# Shaping a minibinder for a cyanobacterial JAB domain

The surface this binder covers is a largely hydrophobic patch of strands and loops on a JAB domain-containing protein from Cyanophyceae. The 63-residue minibinder starts with a helix across the patch, flanked by contacts from a loop and a strand. All structures and binding effects here are a model's predictions, untested at the bench.

Target sequence, possibly one domain of the protein: MLLNHSIVKSELAQDFSPGYLWAGNGIFRSVSRTEFNATIAHSLVTTPGLTKLSPNFELLVPQVPQDKVKGIIDRINQYPNLEQLFYLYWRGAGWEVICPEQECTPTSCISLEQHPEPAAIEIHSHGSMGAFFSSTDNREENGCRISTVIGRSKGQLEIVSRVCAHGLFLDVASDQVYQNINSYCRHVIPF

Starting binder: MLKIIFKQNGEKHVEIIVDGKKISVKLALPEISKEDMKEPLKHILAIYGIDADKYDVDIEYVN

Structure prediction before any mutation:
Amino acid sequence: MLLNHSIVKSELAQDFSPGYLWAGNGIFRSVSRTEFNATIAHSLVTTPGLTKLSPNFELLVPQVPQDKVKGIIDRINQYPNLEQLFYLYWRGAGWEVICPEQECTPTSCISLEQHPEPAAIEIHSHGSMGAFFSSTDNREENGCRISTVIGRSKGQLEIVSRVCAHGLFLDVASDQVYQNINSYCRHVIPF
Amino acid sequence: MLKIIFKQNGEKHVEIIVDGKKISVKLALPEISKEDMKEPLKHILAIYGIDADKYDVDIEYVN
């Protein structure tokens, strides 16, 4: 009897959105959009008798192709001391990279354009700083997307990526998202 | 005191009622003791903005 465990999706009638899963090893948030699925740990707590989950990320569309990755890297290298901002949209047949008109400093970049559709991927560079997500990044990443930071440490480009979903984060290996990224960037482990 | 009622509503659906307010959970639940429920319930309540540590929590199972 107690060995018949199952994962159950939590449903709410209120703004505590549906998609919470109560598992034997914790409470997880499940999110889905056209470009990816993710299961993100909300809290780790044991509930004996329930099936365990692992955090998970699955890209549902092709990786960002190498030619688009190279274009992003080339632009970042043109502005080695400034932050640069990119939006990536899946358009059904391929990725579209938008580098919006923006105001950039060594520590910020602000789009001067309005974009009615939220991007599936947001990339920003860190100028001469390493790849990491700042507390400002954590506060500003309230939607559901992939976020990537490309930084530089001792002349070497570094990359870190994560899924953000409604205030929760799941680290993602950047080479799951970007084709041939290891040719340009060293991966940073964000723990 | 915070009164928590787990009400079975269908084979794989359990309703959690917190102080008269319903929180629905889709659960294919085997029997879980009140002792085993205490810690995970705190985390579920926190998702809904309820700090269980501020209360004397009373759990009841209802068919």

Each round alters the best design so far and is compared with it. Swaps are always in the binder, and the residues they touch belong to the target.

## Round 1

What follows from swapping leucine 27 to arginine, isoleucine 32 to threonine and aspartate 36 to asparagine? Leu27 rests on the target's Trp22, Ile32 on Thr47 and Leu50, and Asp36 on Pro48.

The trio comes out behind in the prediction, with no reliable placement on the target. Making two hydrophobic contacts more polar may be costly, but no single swap can be blamed.

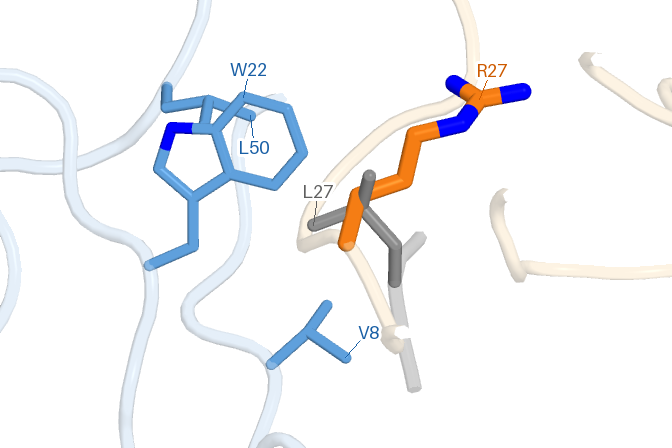
Leucine 27 to arginine near Val8, Trp22 and Leu50, overlaid on the earlier pose, with the old side chain gray, the new one orange and target residues blue. Only one of the repeated predictions is pictured each time, with dashes for its possible hydrogen bonds; the description keeps to bonds found in a majority of the models.

## Round 2

How does proline 40 to alanine fare? This helix proline nestles against the target's Trp22, Val45 and Thr47.

The variant is a far poorer predicted binder, and the model cannot place it with confidence. Alanine usually suits helices, but probably cannot fill the space that proline's ring occupies.

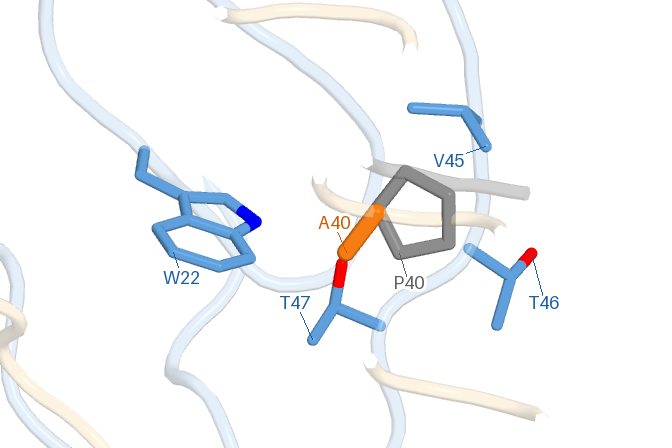
Proline 40 to alanine, overlaid on the earlier pose, near Trp22, Val45, Thr46 and Thr47.

## Round 3

What does glycine 49 to lysine do? Gly49 lies in a loop just past the helix, without steady target contact.

The calculation disfavors it, and the binding arrangement becomes uncertain. Contacts do not explain this, though the loop may need a backbone bend that glycine adopts most easily.

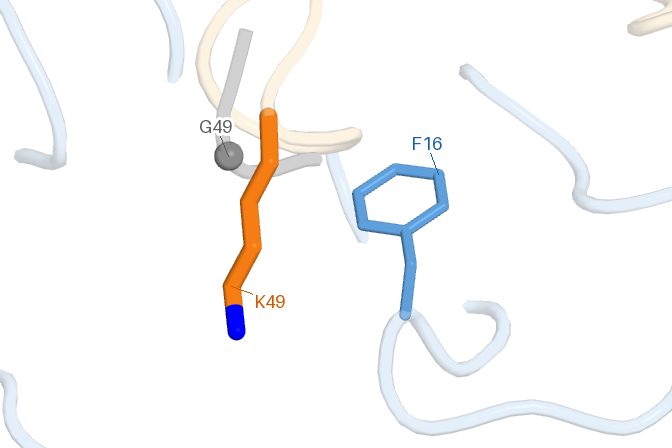
Glycine 49 to lysine, near Phe16.

## Round 4

What about proline 40 to asparagine, again at the contact with Trp22, Val45 and Thr47?

Predicted binding weakens greatly, and no dependable pose emerges. With both a small nonpolar and a polar replacement faring badly, proline's particular shape seems to matter.

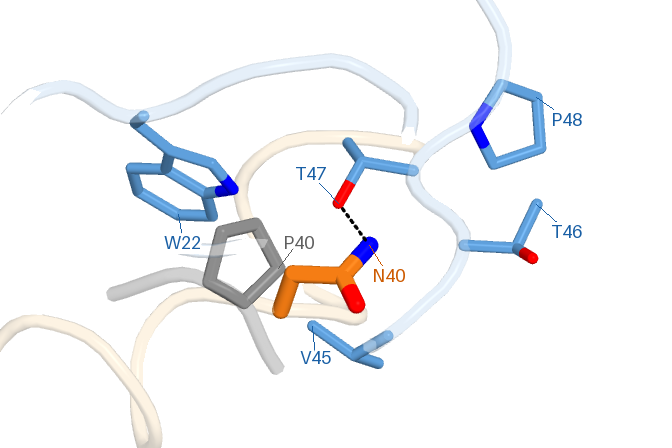
Proline 40 to asparagine, near Trp22, Val45, Thr46, Thr47 and Pro48.

## Round 5

What is the effect of valine 14 to leucine? Val14, on the second strand, has no lasting contact with the target.

This swap comes out ahead in the prediction and is carried forward. Leu14 just reaches Trp22, the binder repositions, and its Leu29 now meets the target's Leu50. The longer side chain may help settle the binder around the tryptophan.

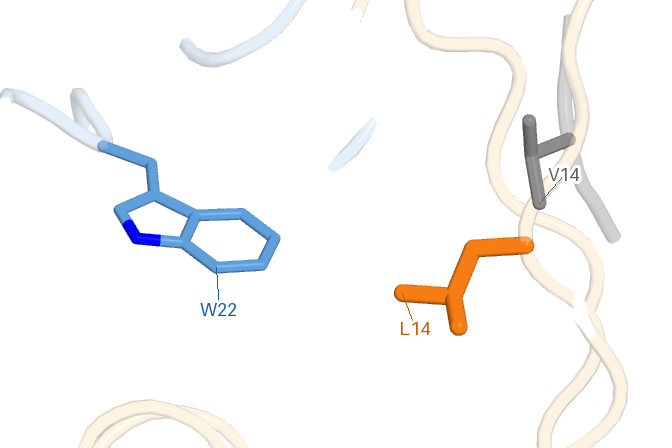
Valine 14 to leucine beside Trp22, with the old binder overlaid on the new pose.

## Round 6

How do glutamine 8 to tyrosine, proline 40 to alanine and alanine 46 to lysine work together? Only Pro40 makes steady contacts, with Trp22, Val45 and Thr47.

The set is predicted to be very harmful, leaving the binder without a trustworthy position. Losing the proline could suffice, given round 2, so little can be said about the other swaps.

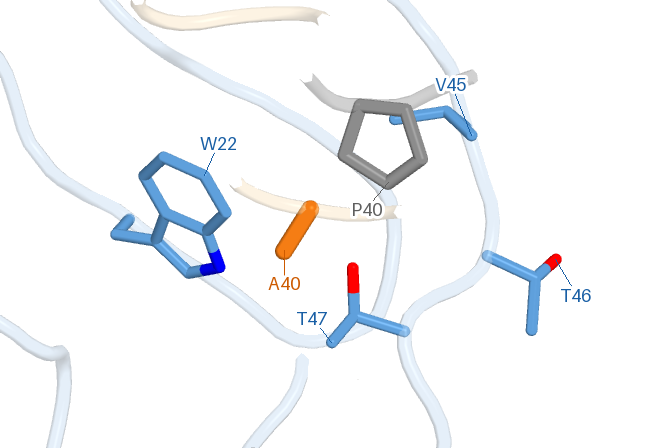
Proline 40 to alanine, near Trp22, Val45, Thr46 and Thr47.

## Round 7

What happens with histidine 13 to glycine? His13 sits on the second strand and does not consistently touch the target.

The swap is predicted to be harmless but no help, and is not kept. Gly13 makes no contact either, although the binder's Ile32 gains one with Trp22. In this pose, the position seems to lie outside the interface.

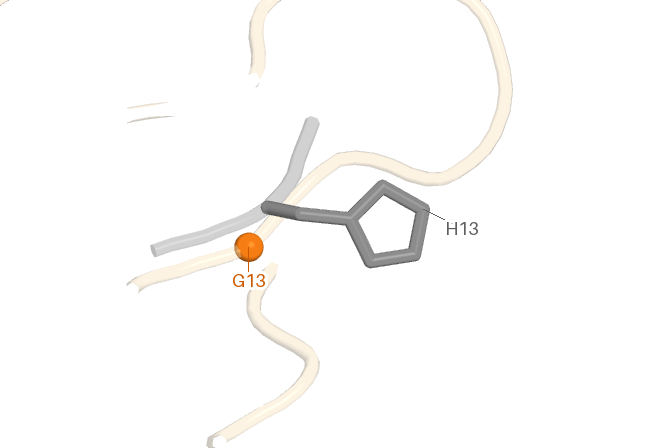
Histidine 13 to glycine, with no target residue close enough to draw.

## Round 8

Where does isoleucine 44 to tyrosine lead? From the helix, Ile44 presses against the target's Trp22 and Ile27.

The result is a poorer predicted binder. Tyr44 keeps Trp22 but trades Ile27 for His5, and the binder moves, bringing its Glu39 against Val45. The large ring probably fits this hydrophobic spot less neatly than isoleucine.

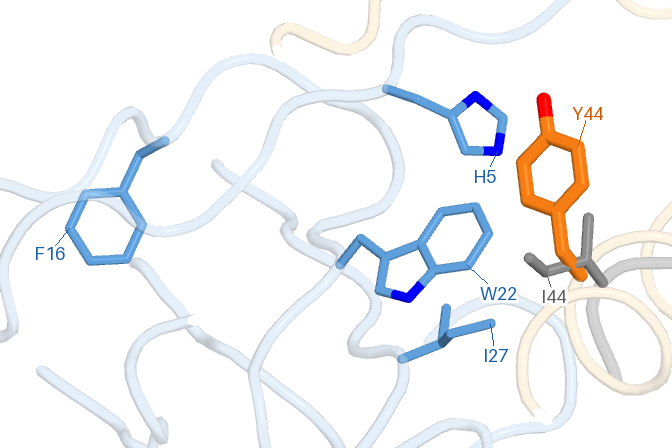
Isoleucine 44 to tyrosine, near His5, Phe16, Trp22 and Ile27.

## Round 9

How does the interface respond to histidine 43 to asparagine? His43 hydrogen-bonds to the target's Ser43 and lies against both that serine and Val45.

The swap is predicted to weaken binding. Asn43 retains the hydrogen bond but loses Val45, and as the binder shifts, its Leu29 leaves Leu50. Histidine's ring apparently supplies useful packing alongside the polar bond.

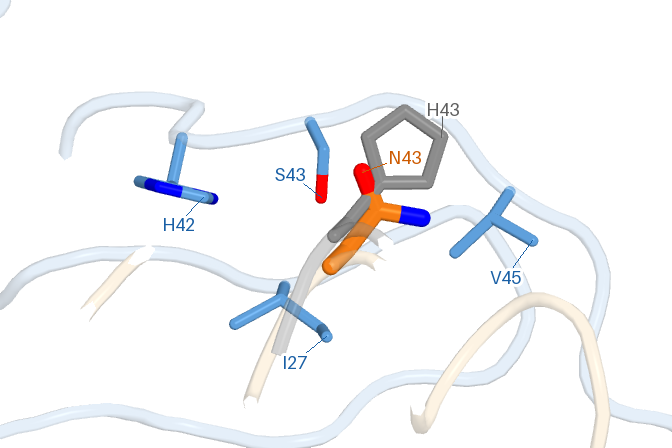
Histidine 43 to asparagine, near the target's Ile27, His42, Ser43 and Val45.

## Round 10

What comes of tyrosine 48 to isoleucine? At the end of the helix, Tyr48 leans on the target's Phe16.

The calculation strongly disfavors the change and finds no convincing pose. Isoleucine is hydrophobic too, but lacks the reach, flat ring and hydroxyl that may suit tyrosine to this edge.

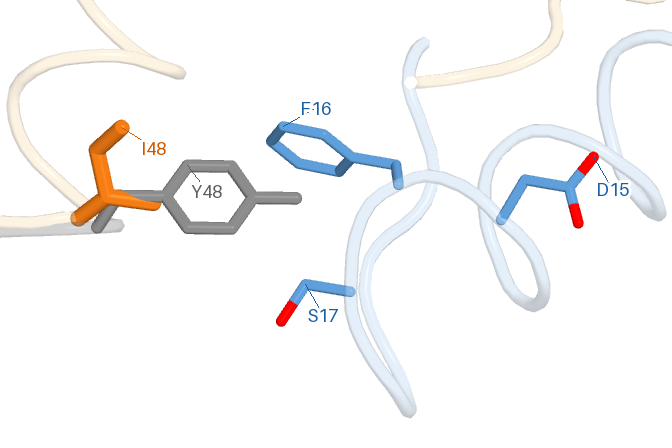
Tyrosine 48 to isoleucine, overlaid on the earlier pose, near Asp15, Phe16 and Ser17.

## Round 11

How is leucine 29 to arginine received? This loop leucine contacts the target's Trp22 and Leu50.

It falls far behind in the prediction, with the binder's location unresolved. A long, charged side chain is probably a poor match for those two hydrophobic neighbors.

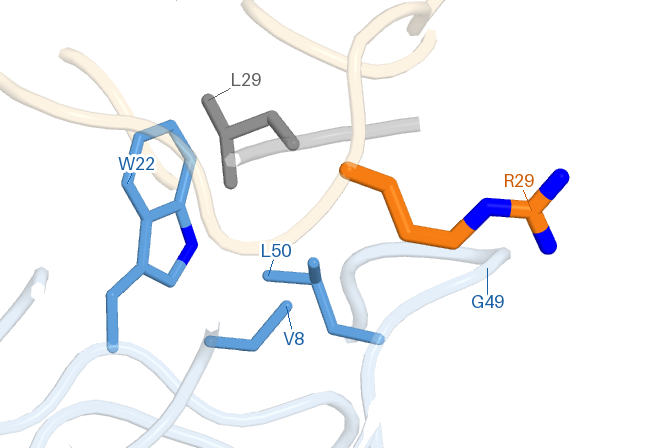
Leucine 29 to arginine, overlaid on the earlier pose, near Val8, Trp22, Gly49 and Leu50.

## Round 12

What results from lysine 3 to glutamate, lysine 7 to leucine and proline 30 to serine? Neither lysine, both on the first strand, steadily touches the target, while Pro30 meets Leu50 from a loop.

The combination is a better predicted binder, and all three swaps are kept. Glu3 grazes the target's Leu2, Ser30 has no steady partner, and Leu7 forms backbone hydrogen bonds with the target's His5 and Ile7. In the adjusted pose, the binder's Ile4 meets His5, and its Phe6 meets His5 and Ser6. Its Leu27 and Ile44 leave Trp22, and its Leu29 leaves Leu50.

The first strand appears to pair with the target's, which may outweigh those losses. No one swap can claim the credit.

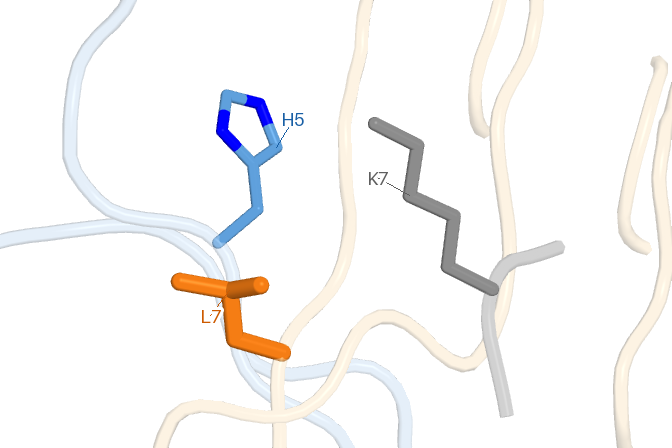
Lysine 7 to leucine beside His5, with the old binder overlaid on the new pose.

## Round 13

What does reversing a charge, glutamate 39 to lysine, bring? Glu39, on the helix, only brushes the target's Val45.

Predicted binding is essentially unchanged, so glutamate stays. Lys39 brushes the same valine, suggesting that the sign of the charge matters little here.

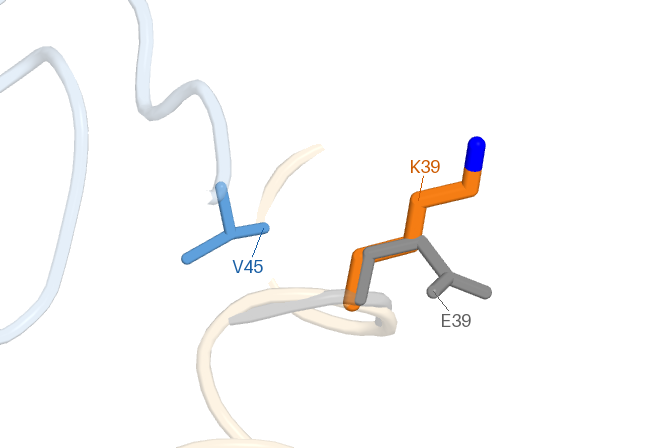
Glutamate 39 to lysine, near Val45.

## Round 14

How does tyrosine 48 to leucine turn out? Tyr48 now touches the target's Leu2 and hydrogen-bonds to His5.

This is a much poorer predicted binder. It adopts a different pose, with Leu48 against Trp22. Leucine cannot supply the side-chain hydrogen bond, but isoleucine also fared badly when tyrosine had another partner, so the ring's shape probably counts too.

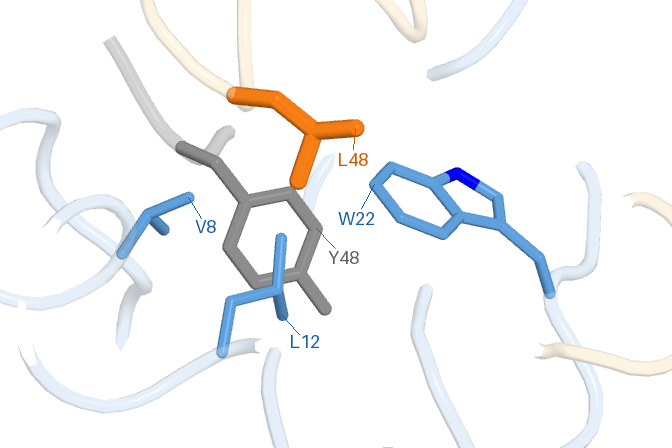
Tyrosine 48 to leucine near Val8, Leu12 and Trp22, with the old binder overlaid on the new pose.

## Round 15

What is the consequence of aspartate 36 to proline? Asp36 sits early in the helix, against the target's Pro48.

The swap is predicted to be severely harmful, and the model settles on no clear arrangement. Proline restricts the backbone and removes its hydrogen-bond donor, which may distort the helix leading into the binder's Pro40.

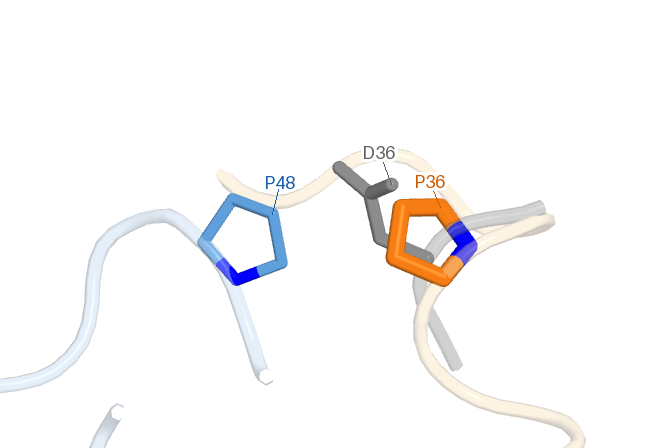
Aspartate 36 to proline, near Pro48.

## Round 16

What changes with isoleucine 32 to phenylalanine? From its loop, Ile32 contacts the target's Trp22, Thr47 and Leu50.

Phenylalanine comes out behind in the prediction. It keeps all three partners, while the binder's Ile44 regains Trp22 and its Leu29 loses it. The contacts offer no clear explanation, though the ring may crowd this spot.

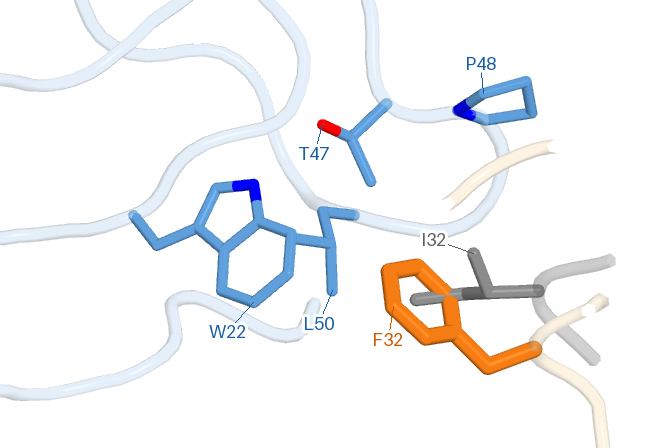
Isoleucine 32 to phenylalanine, near Trp22, Thr47, Pro48 and Leu50.

## Round 17

How does isoleucine 4 to tyrosine play out? Ile4, on the first strand, lies against the target's His5.

The calculation disfavors this swap. Tyr4 finds no steady partner, the binder's Leu7 loses its backbone bond to Ile7, and its Phe6 and Leu29 leave Ser6 and Trp22, respectively. Ile44 gains contact with Trp22 and Tyr48 with His5, but the bulkier residue seems to loosen the strand pairing.

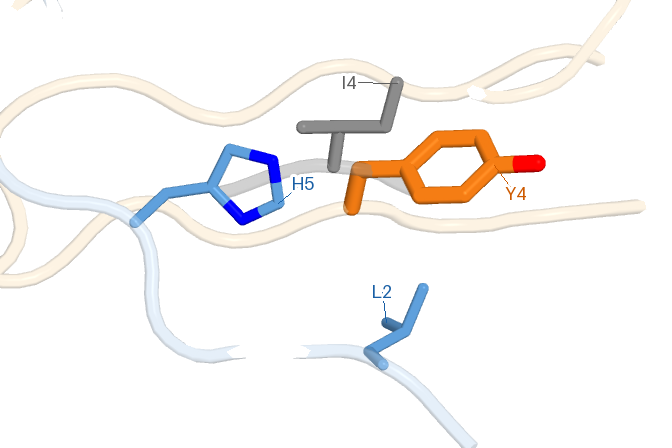
Isoleucine 4 to tyrosine, near Leu2 and His5.

## Round 18

What does histidine 13 to glycine do in the current design? His13 now rests against the target's Ile7.

The swap is predicted to strengthen binding greatly and is kept. Gly13 only skims Ile7, while the binder's Gln8 reaches that residue, Phe6 reaches Tyr20 and Ile44 returns to Trp22. Ile4 lets go of His5, and Leu29 of Trp22.

Removing the ring probably gives the paired strands room to settle. The same swap made no difference in round 7, when His13 had no steady contact, so its value appears to depend on the pose.

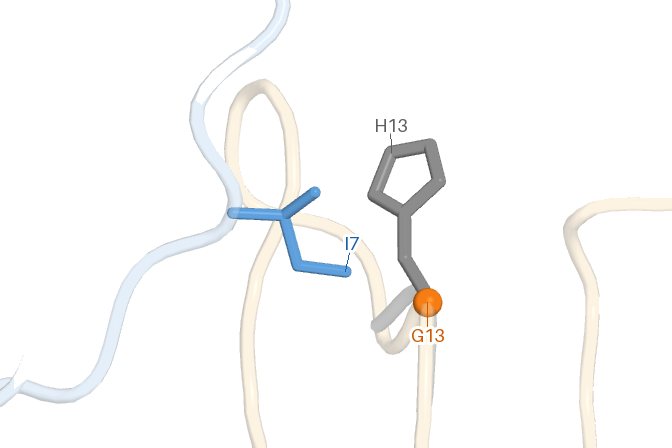
Histidine 13 to glycine, near Ile7.

## What this target wants

The best design overall comes from round 18. It combines the swaps of rounds 5, 12 and 18, has a confidently modelled interface, and is a far better predicted binder than the start.

Final binder: MLEIIFLQNGEKGLEIIVDGKKISVKLALSEISKEDMKEPLKHILAIYGIDADKYDVDIEYVN

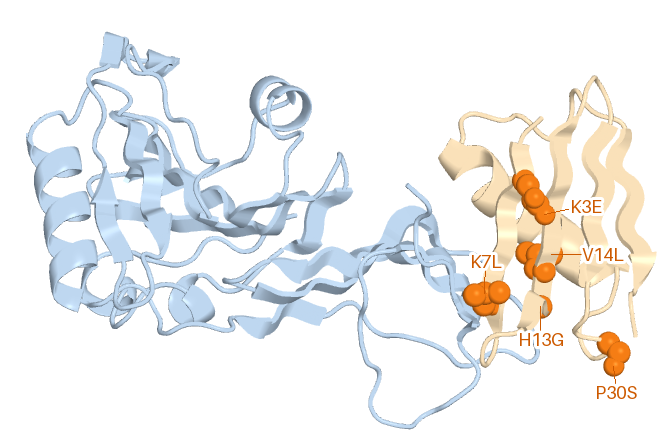
The final complex, with the target pale blue, the binder pale orange and side chains that differ from the start as orange spheres.

The predictions favor a close hydrophobic fit around the target's Trp22, supplied by the binder's Phe6, Leu14, Ile32, Met37, Pro40 and Ile44. They prefer proline at 40, leucine over valine at 14, and isoleucine over the aromatics tried at 32 and 44. Along the helix, they favor His43 for both bonding to Ser43 and covering Val45, and the aromatic Tyr48, which bonds to His5. The binder's Asp36 against Pro48, and its Ile47 against Tyr20 and His42, complete that face.

They also favor pairing the first strand with the target's His5 and Ile7 through the backbone of Leu7, with glycine at 13 apparently making room. Nearby, the binder's Gln8 and Leu29 contact Ile7 and Lys9, and its Glu31 forms a salt bridge with Lys9, though none of these final contacts is tested alone.

Position 39 tolerates either charge. The calculations argue against tyrosine at 4, arginine at 29, proline at 36, lysine at 49, and trading Tyr48 for an aliphatic side chain.